# Editing a nanobody against a DUF2190 family protein

The target was a bacterial DUF2190 family protein, or possibly one domain of it.

Target sequence: MKTFVQVGDILDFIAPAGGVVAGAGYIHGVAFAVAAANAVEGDPYAGIVEGVVSLPKATGAIGEGALVYWDAAAKNVTTTATSNKKIGYATMAQASGDGSVNVKLVPNV

Starting nanobody, numbered sequentially along the chain: EVQLVESGGGLVQAGGSLRLSCVASGIDISGSLNAWYRQPPGNERDWVATIYLGYPFYADSVKGRFTVSRDNAKNTLYLQMNSLEPEDTATYYCWDNLSNIWGQGTLVTVSS

The predicted pose of the binder on its target:
Amino acid sequence: MKTFVQVGDILDFIAPAGGVVAGAGYIHGVAFAVAAANAVEGDPYAGIVEGVVSLPKATGAIGEGALVYWDAAAKNVTTTATSNKKIGYATMAQASGDGSVNVKLVPNV
Amino acid sequence: EVQLVESGGGLVQAGGSLRLSCVASGIDISGSLNAWYRQPPGNERDWVATIYLGYPFYADSVKGRFTVSRDNAKNTLYLQMNSLEPEDTATYYCWDNLSNIWGQGTLVTVSS
């Protein structure tokens, strides 16, 4: 298979200012990735771009199947679209006070 | 009941080896992002290793010495620790991303 490069569930990105922390989410252009490892600024890191991950959640209930967005300033998941990056949908309902939400990451541009 | 239970910690001489286990019950960890963290005495919890879809990732301080693996049939996460150093002394915790639960930890003490 001469044109296949890799599966594409995990991609290499360059860690932004401040570095990356394993399990946290980061925006790279149109991509959203969850860091698989810690890395310092300027180093390559493995970013998870597909699959289901648990991420910190903003206050507010999220319904099963709801579209969700990443708020880069707050570093959490919200249902508010304005100024936030669409990242996928919630795989289960979460109460307003719950601290995390499971997100099916949907590659989109 | 959903839980993660670590085992395999203990006292070991510098240069020695230990294998930690983390048995998951009530959840299937095979599709999740799993990680090992450690908390040295009097310090914050540090990331050690991650495994996702069979791809392992390591902190620089343990790379080449530690190996993370998962046995999906046994629903168990492992950490093989070789060439142990006194600086590896810590309580080791396993973590499952999808359930967002931690184990209670297993103590590893590396004597000089």

All structures and binding effects described here were computed, not measured.

## N97D

Following N97D, the nanobody was predicted to bind much more weakly. Asn97, in its CDR3 loop, had rested against the target's Val53 and Ser54 and hydrogen-bonded to the Ser54 backbone. With aspartate, no reliable binding pose emerged. The two side chains have nearly the same shape, but aspartate carries a negative charge and cannot donate a hydrogen bond, so the amide probably mattered. The starting sequence remained the working design.

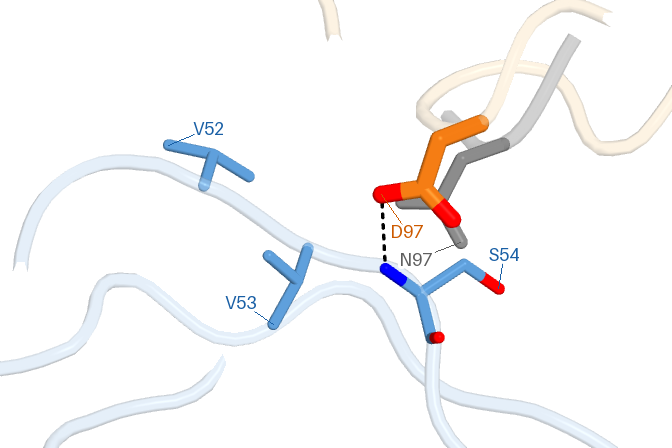
N97D beside the target's Val52, Val53 and Ser54, with the old side chain in gray, the new one in orange and target residues in blue. Only one of the repeated predictions is pictured each time, with dashes for its possible hydrogen bonds; only those that persist from model to model count as bonds in the text.

## L98Y

Under L98Y, the modelled interface became weaker, and the edit was dropped. The nanobody's Leu98 had lain across Val52 and Val53 on a target strand, with a backbone hydrogen bond to the target's Asn102. Tyrosine kept that bond and the Val52 contact, but leaned on Asn102 in place of Val53. A long, flat ring may fit these valines less well than a compact aliphatic side chain.

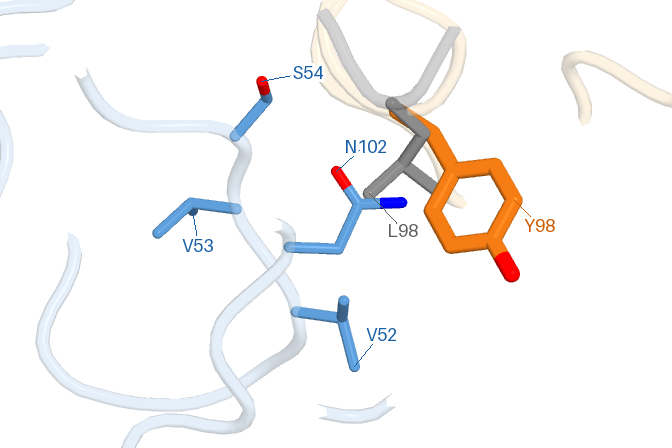
L98Y with the target's Val52, Val53, Ser54 and Asn102.

## N97S

Placed in the working design, N97S appeared strongly unfavorable to predicted binding. The variant had no dependable pose, so it was set aside. Serine is neutral and can donate a hydrogen bond, but it is shorter than asparagine and may not have reached the backbone of the target's Ser54. Aspartate's charge was evidently not the only way to upset this position.

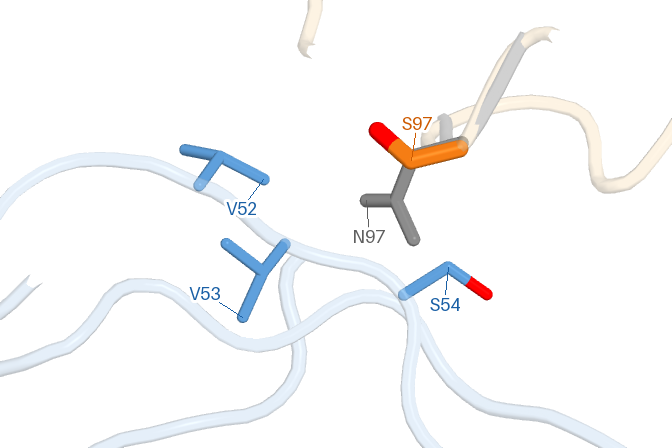
N97S laid onto the earlier design's pose, near the target's Val52, Val53 and Ser54.

## F57W

With F57W, the nanobody was expected to bind more strongly. Phe57, in CDR2, had covered the target's Ile10, Ala36 and Ala46. Tryptophan retained those contacts and extended to Ala37. Alanines leave a shallow nonpolar surface, which the broader ring plausibly covered better. The gain came even though the nanobody's Tyr52 lost its hydrogen bond to the backbone of the target's Glu50. Trp57 joined the working design.

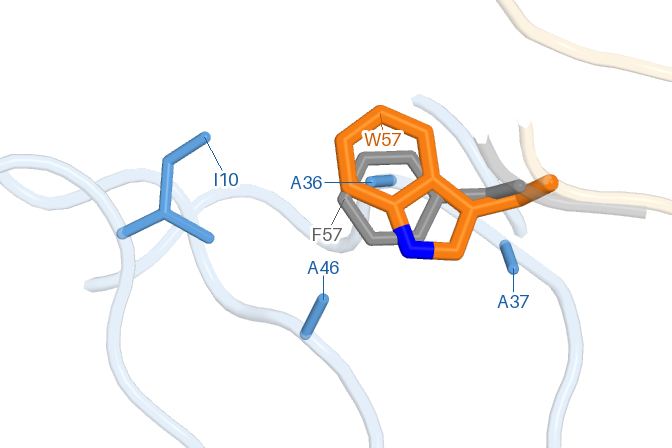
F57W against the target's Ile10, Ala36, Ala37 and Ala46.

## T50R + N97D + L98M

Under T50R + N97D + L98M, the predicted interface became far weaker. The nanobody's Thr50 had nestled against the target's Ala36 and hydrogen-bonded to its backbone, while Asn97 and Leu98 had held the strand from Val52 to Ser54. The variant could not be placed with confidence. Since N97D had been very damaging alone, the result said little about arginine or methionine. None of the edits was kept.

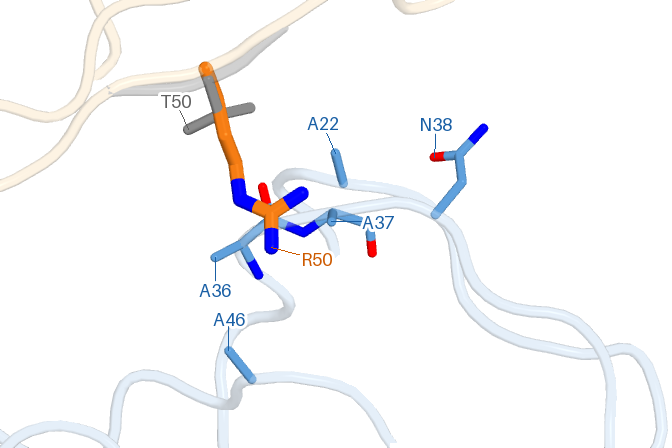
T50R laid onto the earlier design's pose, among the target's Ala22, Ala36, Ala37, Asn38 and Ala46.

## Y55R

In the working design, Y55R seemed largely inconsequential for computed binding. The nanobody's Tyr55 had only grazed the target's Ile10 at this stage, and arginine settled against it more fully. Arginine's long carbon stem can stand in for some of a ring's nonpolar surface, which may explain the even trade. Tyr55 stayed.

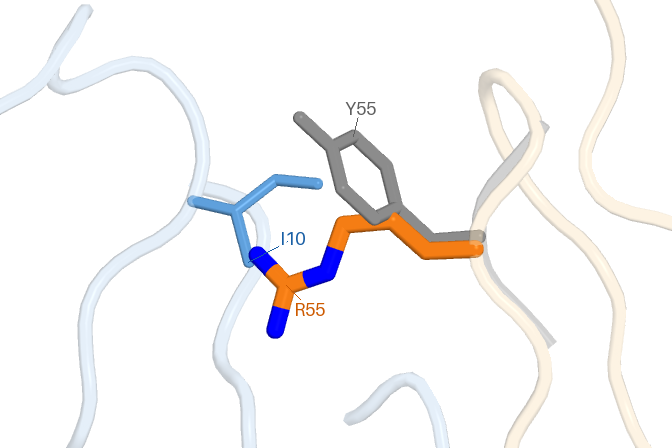
Y55R next to the target's Ile10.

## T50S + Y52F + L98P

Following T50S + Y52F + L98P, the nanobody was predicted to bind more weakly. Its Ser50 preserved the hydrogen bond to the target's Ala36 backbone but, lacking threonine's methyl group, no longer pressed against that residue. Phe52 sat on the target's Ile10 and Ile48 as tyrosine had. Pro98 still covered the target's Val52 and Val53, though the backbone bond to Asn102 was gone.

Elsewhere, the nanobody's Leu53 came into contact with the target's Asp9. The losses at positions 50 and 98 could each have contributed to the decline, but they could not be separated. The working design did not change.

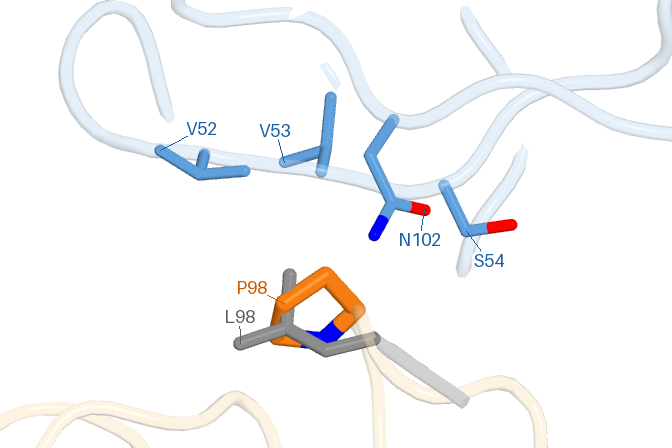
L98P with the target's Val52, Val53, Ser54 and Asn102.

## L53R + G54R + N100Q

Under L53R + G54R + N100Q, the modelled interface became stronger. The nanobody's Leu53 and Gly54 had made no lasting contact with the target in the working design. Arg53 now lay against the target's Asp9 and formed a salt bridge with it, while Arg54 just brushed Val7. In CDR3, Asn100 had skimmed the target's Ser54 and Ser100, and the longer Gln100 rested properly on Ser54.

Unedited nanobody residues also gained. Tyr52 recovered its hydrogen bond to the target's Glu50 backbone, and Tyr55 both touched and hydrogen-bonded to Asp9. Pairing a positive side chain with that acidic loop residue was an appealing explanation, but no edit was tested alone. All three were carried forward.

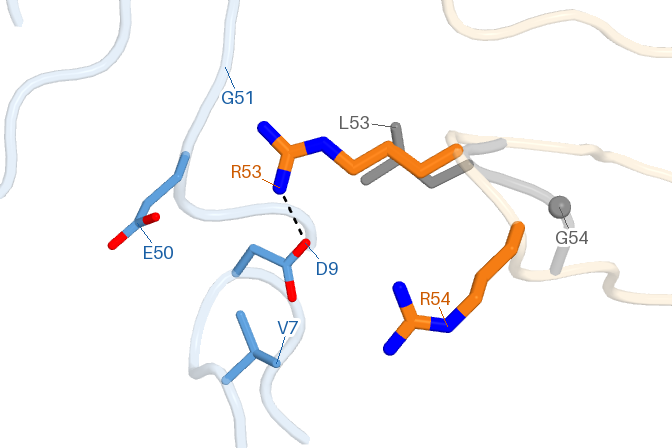
L53R and G54R near the target's Val7, Asp9, Glu50 and Gly51.

## N97G

N97G looked highly unfavorable to predicted binding and was discarded. Glycine removed the side chain that had lain against the target's Ser54, where Asn97 also bonded to the backbone, and no convincing pose remained. Together with aspartate and serine, this suggested that the site needed both asparagine's reach and its amide.

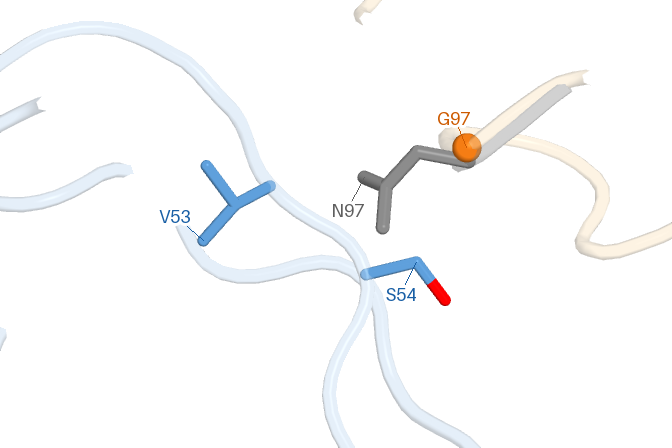
N97G beside the target's Val53 and Ser54.

## L98A

After L98A, the nanobody was expected to bind far more weakly. Alanine gave up leucine's contacts with the target's Val52 and Val53, and the nanobody's Tyr55 no longer leaned on Asp9. Ala98 did make a backbone hydrogen bond to the target's Asn102, which Leu98 lacked in the current working design. That bond apparently could not make up for leaving the valines uncovered, and leucine was retained.

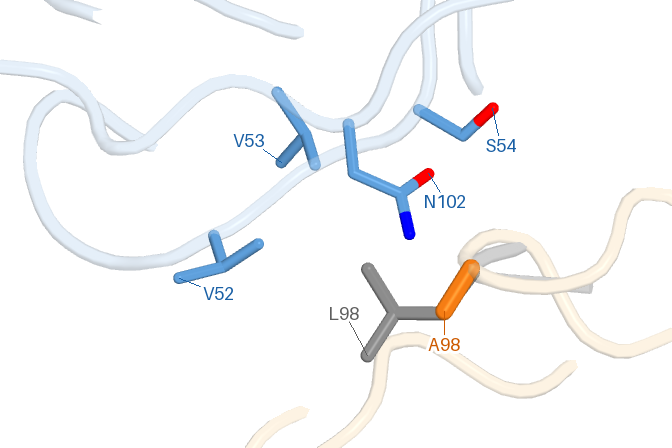
L98A with the target's Val52, Val53, Ser54 and Asn102.

## G31V + W57Y + N97K

With G31V + W57Y + N97K, the computed interface became much weaker, and the set was rejected. Gly31, in the nanobody's CDR1, had been in faint contact with the target's Val52. Trp57 had spanned the patch around Ile10 and Ala36, and Asn97 had held Ser54. The variant had no trustworthy pose. Losing Asn97 may have been enough, given the earlier designs, though the added bulk at 31 and smaller ring at 57 could have contributed.

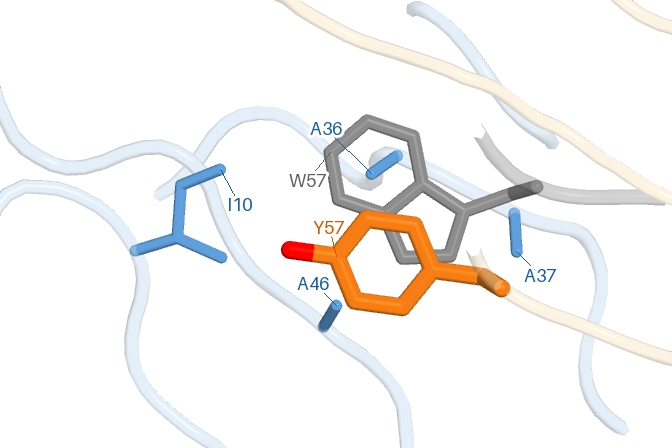
W57Y against the target's Ile10, Ala36, Ala37 and Ala46.

## L98T

Introduced into the working design, L98T seemed very unfavorable to modelled binding. Threonine lost leucine's hold on the target's Val52 and Val53 and made only glancing contact with Ser54 and Asn102. It is shorter and partly polar, so it probably offered the valines too little nonpolar surface. The edit was not adopted.

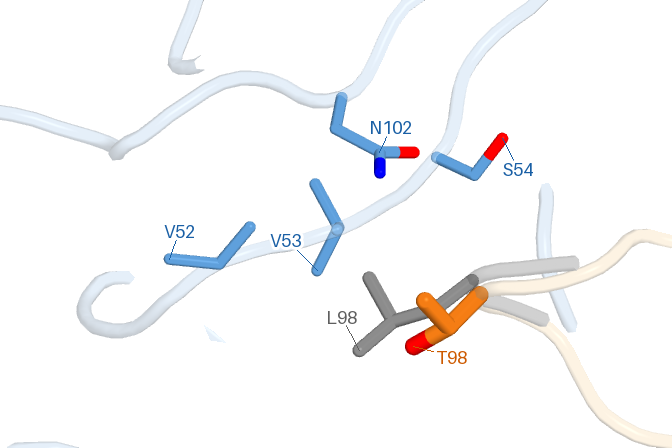
L98T near the target's Val52, Val53, Ser54 and Asn102.

## L98Q

Following L98Q, the nanobody was predicted to bind much more weakly, so leucine stayed. Glutamine left the target's Val52 and Val53 and merely skimmed Ser54 and Asn102, while the nanobody's Tyr55 stopped resting on Asp9. Glutamine has ample length, which suggested that reach was not enough without hydrophobic character.

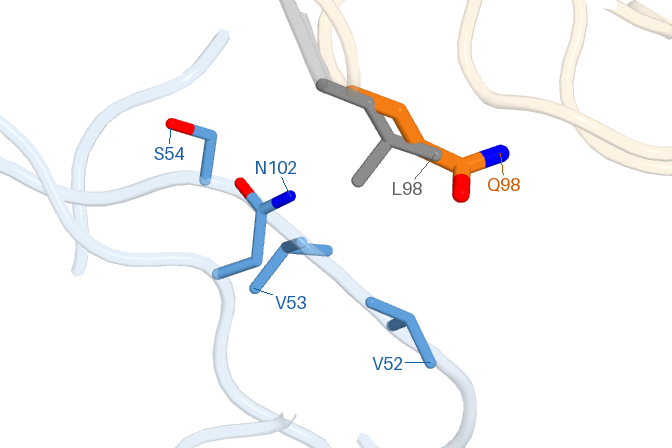
L98Q near the target's Val52, Val53, Ser54 and Asn102.

## L98N

Under L98N, the predicted interface became far weaker, and this edit was also dropped. Where leucine had covered the target's Val52 and Val53, asparagine yielded no reliable pose. The two are similar in size and branch at the same carbon, so polarity was the likely problem. An amide gives up hydrogen bonds to water when buried, and valine side chains cannot replace them.

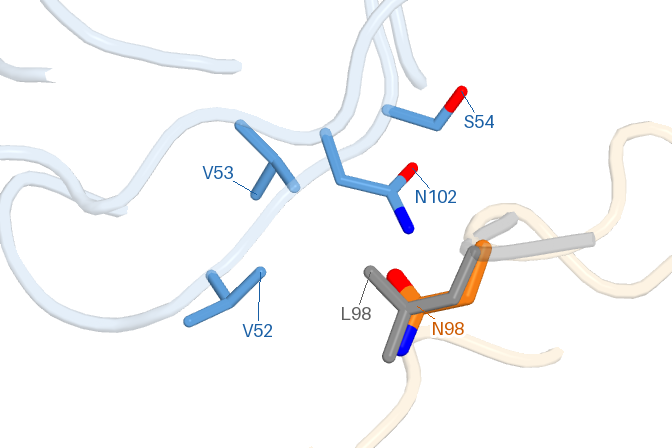
L98N near the target's Val52, Val53, Ser54 and Asn102.

## G31D + T50I + Y52F

G31D + T50I + Y52F appeared strongly unfavorable to computed binding. The edits put a charge where the nanobody's Gly31 had grazed the target's Val52, and removed the hydroxyls of Thr50 and Tyr52. Those residues had hydrogen-bonded to the target backbone at Ala36 and Glu50, respectively.

No pose could be assigned with confidence. Phe52 had kept its nonpolar contacts in an earlier design, which cast some suspicion on the other two edits without isolating either. The working design stood.

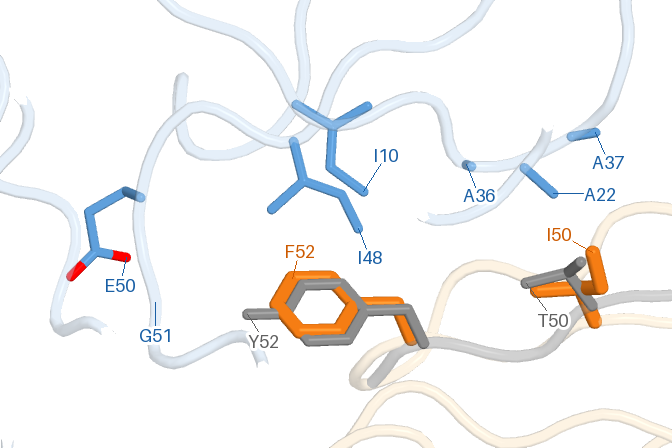
Y52F and T50I among the target's Ile10, Ala22, Ala36, Ala37, Ile48, Glu50 and Gly51.

## P56T

With P56T, the nanobody was expected to bind more strongly. Neither proline nor threonine at this CDR2 position made steady contact with the target, so the contacts did not explain the gain. Replacing a rigid proline might have helped the neighboring Tyr55 and Trp57 settle, but that is conjecture. Thr56 was kept.

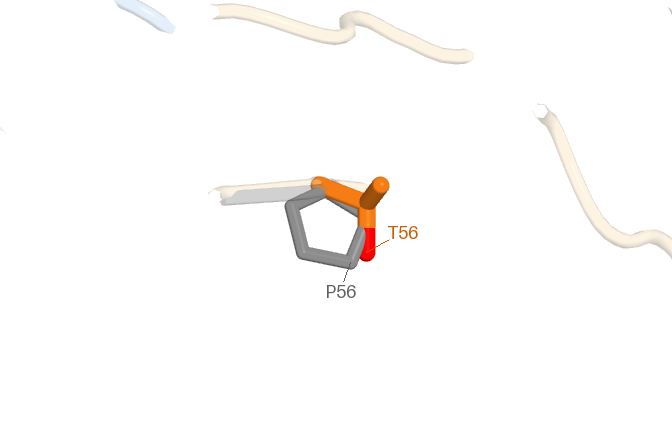
P56T, with no target residue close enough to be drawn.

## The final design

The best design overall carried L53R + G54R + P56T + F57W + N100Q. It was predicted to bind far better than the starting nanobody, although confidence in its modelled interface was only moderate.

Final sequence: EVQLVESGGGLVQAGGSLRLSCVASGIDISGSLNAWYRQPPGNERDWVATIYRRYTWYADSVKGRFTVSRDNAKNTLYLQMNSLEPEDTATYYCWDNLSQIWGQGTLVTVSS

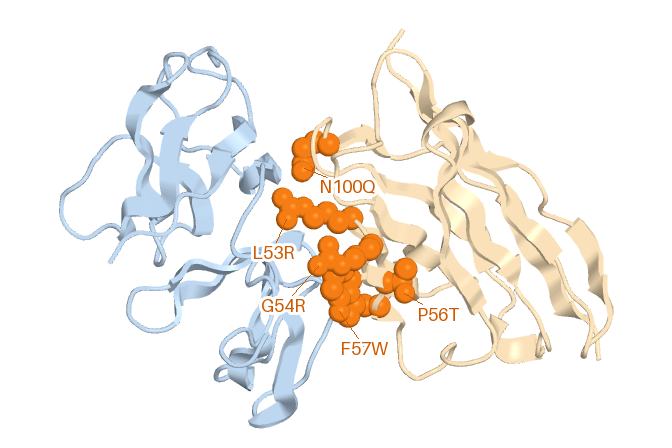
The final complex, with the target in pale blue, the nanobody in pale orange and side chains that differ from the start as orange spheres.

## What this target wants from a binder

The predictions favored keeping Asn97 and Leu98 in CDR3. Asparagine reached the backbone of the target's Ser54, and every design that replaced it lost a reliable pose. Position 98 did best with a medium-sized aliphatic side chain over the target's Val52 and Val53. Small or polar replacements were very costly there, and tyrosine less so.

In CDR2, the predictions favored a broad aromatic ring at 57, with tryptophan covering the target's Ile10, Ala36, Ala37 and Ala46. Thr50 and Tyr52 combined nonpolar contact with hydrogen bonds to the target backbone, though neither was changed alone. The nanobody's Leu33, on the target's Ile48, and framework Trp47, on Ala22, Ala37 and Asn38, added support but were never varied.

Around the target's Asp9, the favored arrangement was a salt bridge from Arg53 and a hydrogen bond from Tyr55. Arg53 arrived with Arg54 and Gln100, so the evidence supported them only as a group. Threonine was preferred to proline at 56, for reasons that stayed unclear. Above all, the predictions argued against giving up the amide at 97 or the hydrophobic cover at 98.